The target is an ISLmo1-like transposase from the Terrabacteria group.

Target sequence: MAVPVKVKKRKKNGQPYAVVDNILDRNFQSDHPLEKLVTDITYLPYGQKQLYLSSILDVYNGEVIAFTIGDKQDTDFVLHTLDQLPTLPENCVLHSDQGSVYTSYEYQKAVKTKGITMSMSRKGTPADNASIESFHSSLKSETFYLNSIDRTTTAIVERTVIEYIHYYNNIRIQTKLNNQSPINYRQLAV

Starting binder sequence: ENIITYTPSRKDEGDRSTFTYVRVYTDEDGKEQTKTITIILEKDYYTVEYYLNGNLEDYKEYEK

All structures and outcomes described here are computed, and none comes from an experiment.

The first trial, Y21H in the binder, is predicted to diminish binding. In the parent sequence, Y21 projects from strand 2, rests against target I162 and hydrogen bonds to target H166. With histidine there, the binder cannot be placed reliably. The shorter ring may be unable to serve both helical residues at once, and tyrosine stays.

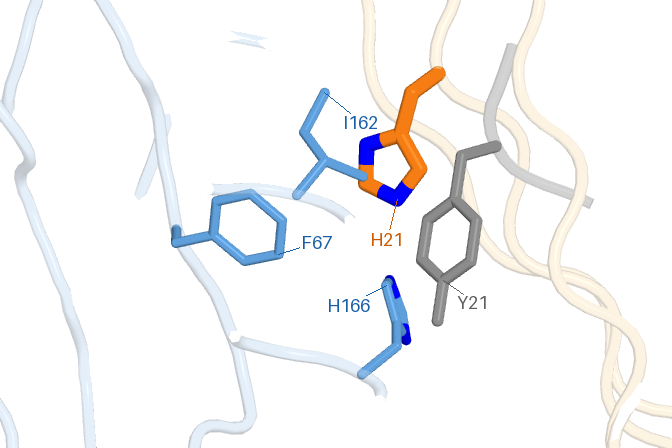
Y21H is shown near target F67, I162 and H166, with the old side chain gray, the new one orange and target residues blue. Dashes in these pictures mark polar contacts in a single prediction; the text goes by what most predictions agree on, which may be fewer bonds.

Trial 2, T5V, is computed to be favorable. Binder T5, in the N-terminal loop, only grazes target T68, H80 and Q84, whereas valine settles against H80. Exchanging a hydroxyl for a methyl group keeps the branched shape and probably gives the histidine ring a better nonpolar partner. The variant becomes the parent sequence.

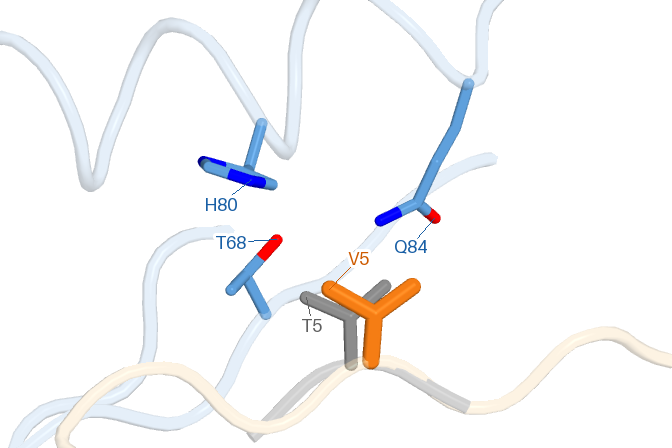
T5V is shown with target T68, H80 and Q84.

Trial 3 combines F19R, Y21H and R23G, and predicted binding is sharply reduced. In the parent sequence, these strand 2 residues all meet one target helix: F19 lies against H166 and N170, Y21 spans I162 and H166, and R23 forms a salt bridge with E158. The variant has no dependable bound arrangement. Y21H is already unfavorable alone, but the share of each edit here is unknown.

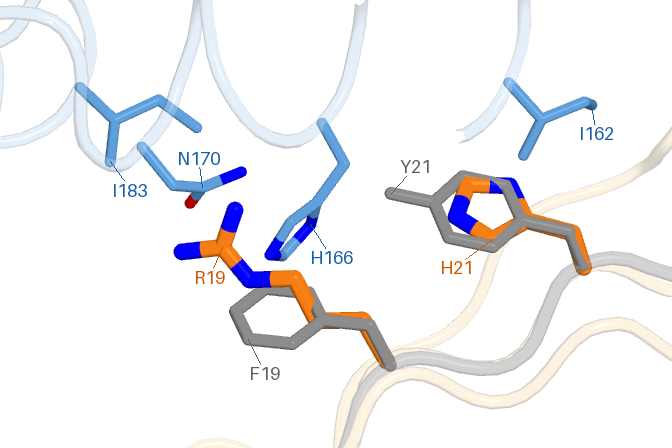
Y21H and F19R are laid onto the earlier design's pose beside target I162, H166, N170 and I183.

In trial 4, I3H, I37W and Y50N are together computed to be strongly unfavorable. Binder I3 normally contacts target D76 and H80, binder I37 contacts target R159 and I162, and binder Y50 lies along target R159 and E163, hydrogen bonding to the latter. The variant's placement is uncertain, so crowding by tryptophan and lost reach with asparagine are only possible explanations.

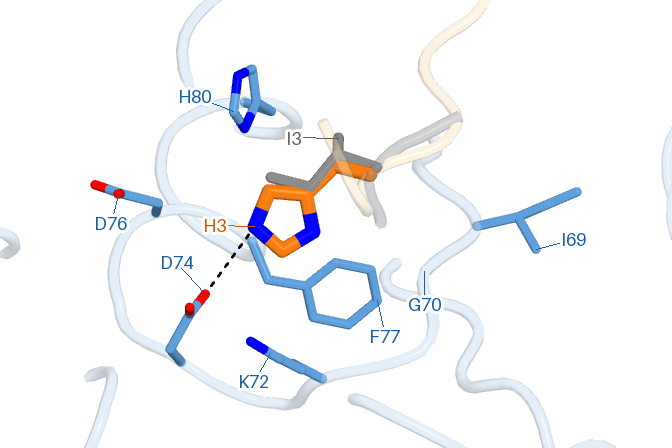
I3H is shown among target I69, G70, K72, D74, D76, F77 and H80.

With R23S alone, trial 5 is predicted to diminish binding. Serine is short and uncharged, and it makes no lasting contact where arginine paired with target E158. The missing salt bridge plausibly contributes to the loss in this setting, and arginine is retained.

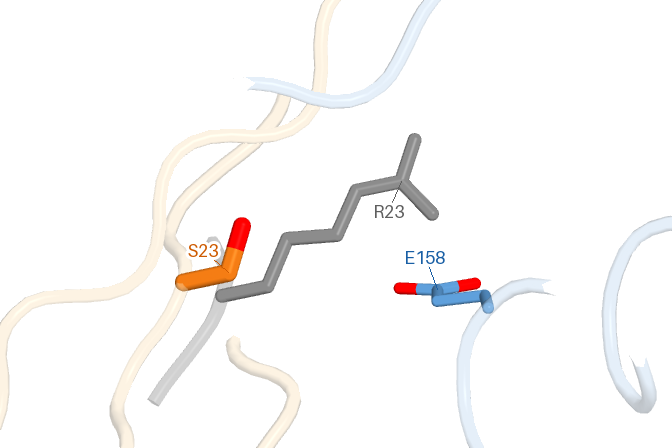
R23S is shown beside target E158.

Trial 6 introduces I3Y, Y6W and I39T, and predicted binding is greatly reduced. The edits enlarge two binder loop residues: I3, against target D76 and H80, and Y6, which touches target I162 and hydrogen bonds to target E158. They also shrink binder I39, on strand 3 against target H166. No trustworthy complex emerges, leaving the cause unresolved.

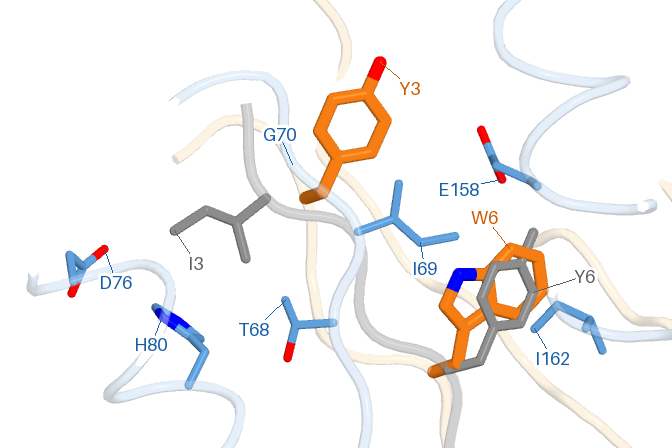
I3Y and Y6W are laid onto the earlier design's pose with target T68, I69, G70, D76, H80, E158 and I162.

Trial 7, comprising L41Q, E63P and K64R, is predicted to boost binding substantially. Binder L41, on strand 3, only brushes target H166 and I171. Glutamine hydrogen bonds to H166 and lies against I171, suiting a patch that is part polar and part hydrophobic. Binder positions 63 and 64 make no sustained target contact before or after. The glutamine is thus the likeliest contributor, although it is not tested alone. All three edits enter the parent sequence.

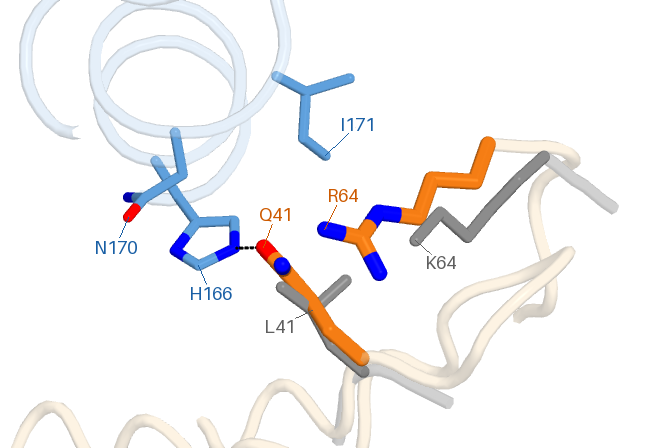
L41Q and K64R are shown with target H166, N170 and I171.

For trial 8, the combination of R23S, Q33R and D44K is computed to be highly unfavorable. Binder position 23 again loses its salt bridge to target E158, while positions 33 and 44 stay out of contact. Binder E1 gains a backbone hydrogen bond to target D71, but binder V5, Y6 and D58 lose interactions with target Q84, E158 and R159, respectively. These scattered changes suggest a small shift of the whole binder.

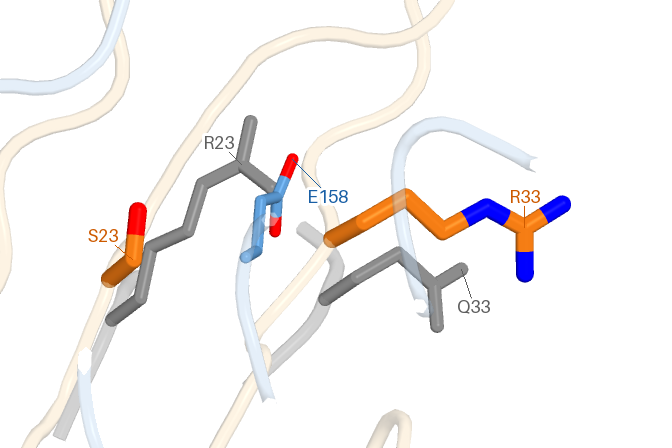
R23S and Q33R are shown with target E158.

Predicted binding is also much reduced in trial 9, which makes I4L, F19A and K60Y. Binder L4 preserves the backbone hydrogen bond to target I69 and the contacts with target I69 and E158. Binder A19, however, scarcely reaches target H166 and leaves N170, while binder Y60 gives up a marginal contact with target E163. Removing the ring at 19 is a plausible cost, and a new hydrogen bond from binder R10 to target N170 does not make up the deficit.

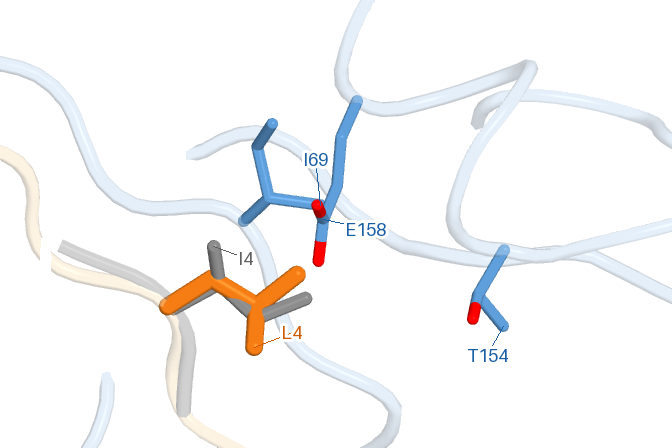
I4L is shown with target I69, T154 and E158.

Trial 10 applies Y6F, R10N and K35A and is predicted to diminish binding markedly. Binder F6 still touches target I162 but lacks the hydroxyl that bonded to target E158. Binder A35 loses a salt bridge to that same glutamate, and binder N10 loses only glancing contacts. Withdrawing two polar partners from one carboxylate may explain much of the result, though the salt bridge from binder D58 to target R159 also disappears.

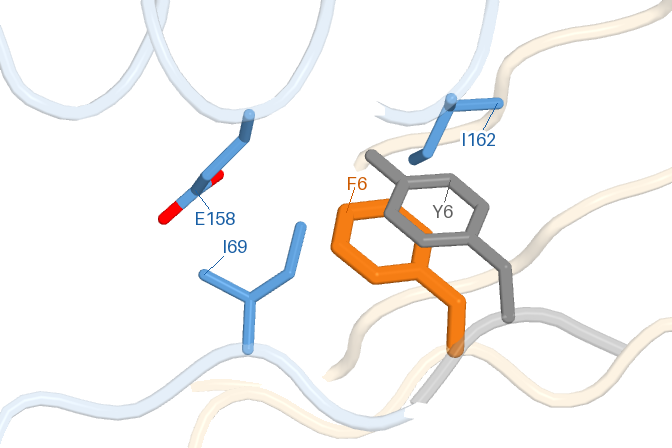
Y6F is shown with target I69, E158 and I162.

In trial 11, E1Q, I40T and L52F are computed to be favorable. Binder E1 places a negative charge near target D76, whereas neutral glutamine hydrogen bonds to target D74. Relief of repulsion beside this acidic patch is a reasonable inference. Binder strand positions 40 and 52 have no persistent target contact, but could act through the fold. All three edits are carried forward.

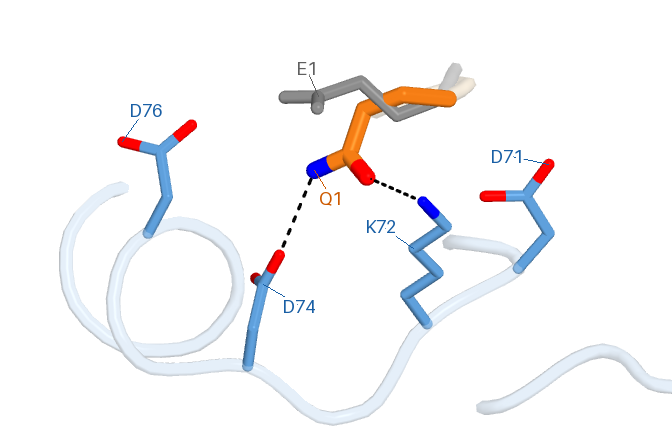
E1Q is shown near target D71, K72, D74 and D76.

Trial 12, with I3M, R10H and V48A, is predicted to diminish binding severely. Binder M3 keeps target D76 and H80 and adds F77, so a longer reach does not ensure a better design. Binder H10 has no regular partner, binder A48 on strand 4 largely withdraws from target E163, and binder K60 loses a salt bridge to E163. Poorer coverage of that glutamate, or methionine's flexibility, could be responsible.

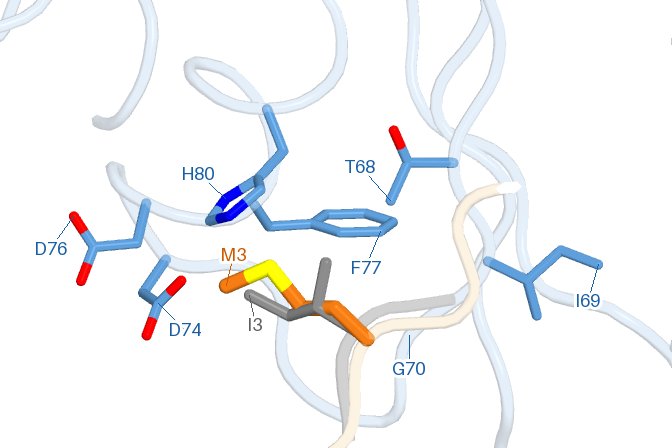
I3M is shown among target T68, I69, G70, D74, D76, F77 and H80.

With I4F, R10Q and R23D in trial 13, predicted binding is essentially unchanged. Binder F4 retains the contacts of isoleucine and extends to target G70 and T154. Binder Q10 loses contact, and binder D23 replaces the salt bridge to target E158 with a like charge. The larger ring may offset that repulsion, but the edits cannot be separated. Arginine at 23 is evidently dispensable in some combinations. The parent sequence stands.

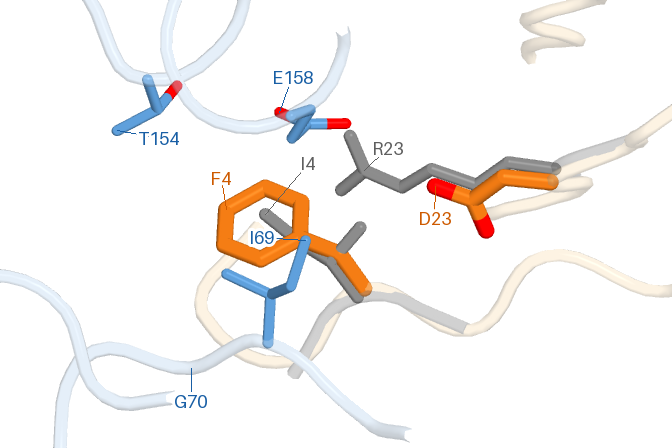
I4F and R23D are shown with target I69, G70, T154 and E158.

Trial 14 brings together I4K, V5N and F19N, which are computed to be very unfavorable. Binder K4 adds a salt bridge to target D71, and binder N5 hydrogen bonds to target H80 but leaves Q84. Binder N19 keeps target H166 and loses N170, while binder N2 loses a backbone hydrogen bond to target D71. The new polar interactions may not repay the cost of stripping water from these side chains and giving up nonpolar surface.

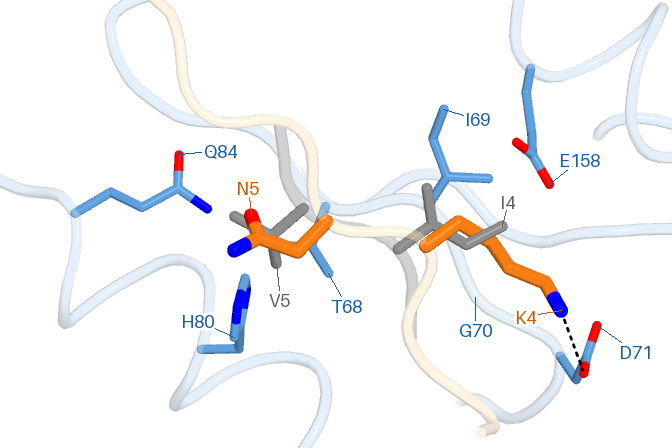
I4K and V5N are shown with target T68, I69, G70, D71, H80, Q84 and E158.

E28K, in trial 15, leaves predicted binding about the same. Neither side chain engages the target from this binder loop, which probably explains why a charge reversal matters so little. The edit is not kept.

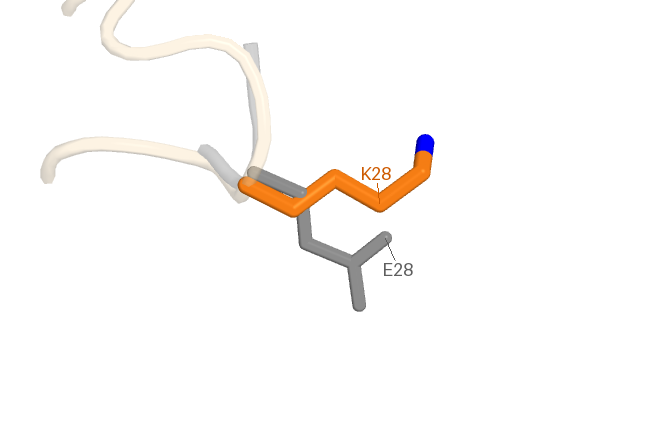
E28K is shown with no target residue close enough to be drawn.

Trial 16 tests Q1A, F19H and Y62F, and predicted binding is again virtually unchanged. Binder A1 and F62 give up hydrogen bonds to target D74 and E163, respectively, so neither bond appears essential. Binder H19 loses target N170 but stays against H166. This is the only replacement at 19 to appear without a large loss, hinting that a ring suits the site. The parent sequence is retained.

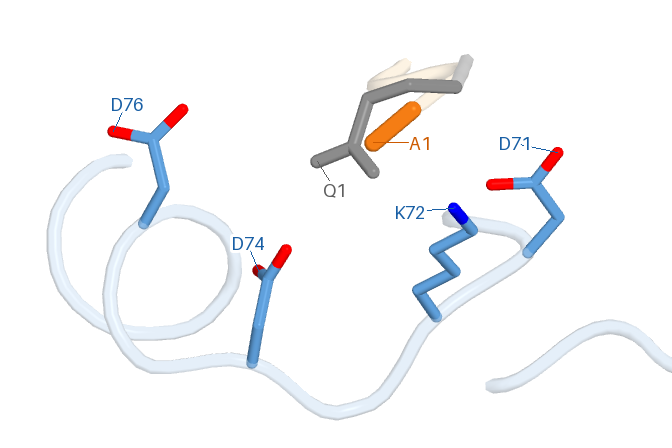
Q1A is shown near target D71, K72, D74 and D76.

The single edit I3T in trial 17 is predicted to diminish binding greatly. Threonine keeps target H80 but trades D76 for T68. Binder V5, Y21 and Q41 also lose packing against target Q84, H166 and I171, respectively. Isoleucine's size and shape may therefore help seat the whole binder, consistent with the poor outcome of every variant that replaces it.

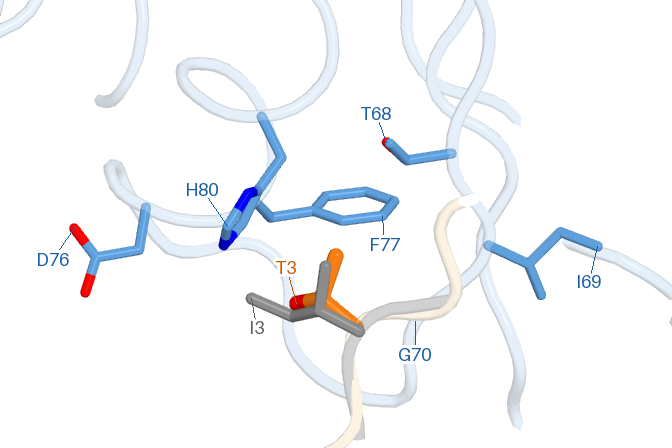
I3T is shown among target T68, I69, G70, D76, F77 and H80.

Trial 18, Q1W, is computed to be unfavorable. Tryptophan abandons the hydrogen bond to target D74 and lies against target L51 and T154, while binder N2 loses a backbone hydrogen bond to target D71. Since alanine is tolerated at position 1 in combination, displacement of the terminus by the bulky ring is a likelier cause than loss of the D74 bond.

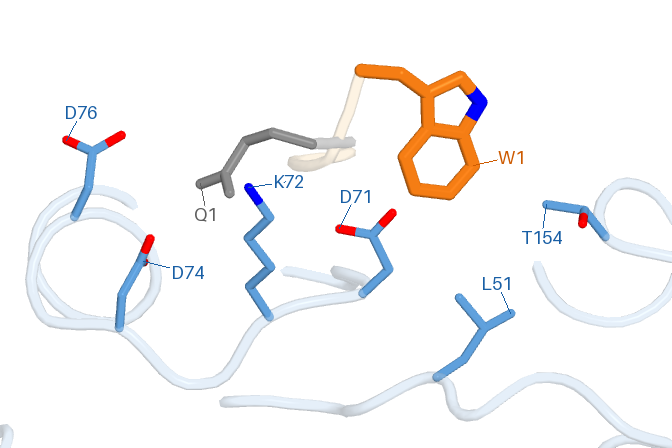
Q1W is shown with target L51, D71, K72, D74, D76 and T154.

The best design comes from trial 11 and carries E1Q, T5V, I40T, L41Q, L52F, E63P and K64R. Its interface is modelled with confidence, and its predicted binding is greatly improved over the start.

Final binder sequence: QNIIVYTPSRKDEGDRSTFTYVRVYTDEDGKEQTKTITITQEKDYYTVEYYFNGNLEDYKEYPR

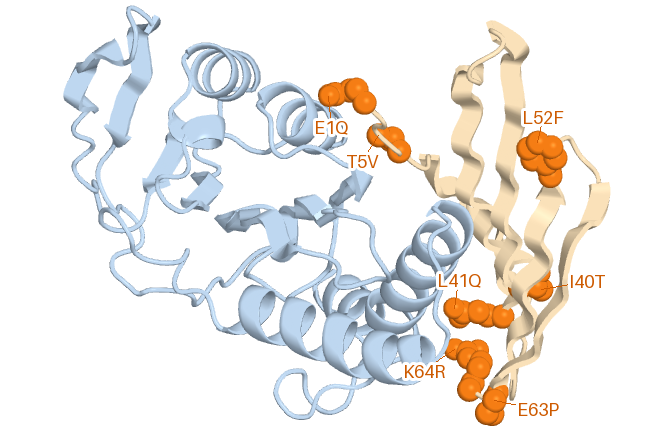
The final complex shows the target in pale blue, the binder in pale orange and side chains that differ from the start as orange spheres.

The predictions favor a binder that grips two neighboring parts of this target. In the first, binder N2 and I4 make backbone hydrogen bonds to target D71 and I69, while isoleucine at 3 and valine at 5 lie against target H80. Binder position 1 does best with a neutral residue of modest size, avoiding both negative charge and a bulky ring.

In the second, the binder's sheet covers the target helix running from E158 to I171. The favored binder residues are tyrosine at 21, a ring at 19 and glutamine at 41 around target H166, with I37 and I39 adding nonpolar contact. Binder Y6, R23 and K35 offer a hydroxyl and positive charges to target E158, binder D58 pairs with target R159, and binder V48, Y50 and K60 meet target E163. The clearest edits to avoid are threonine at 3, histidine at 21, serine at 23 and tryptophan at 1, each predicted to diminish binding on its own. Support for most other preferences comes from combined edits or modelled contacts and is less certain.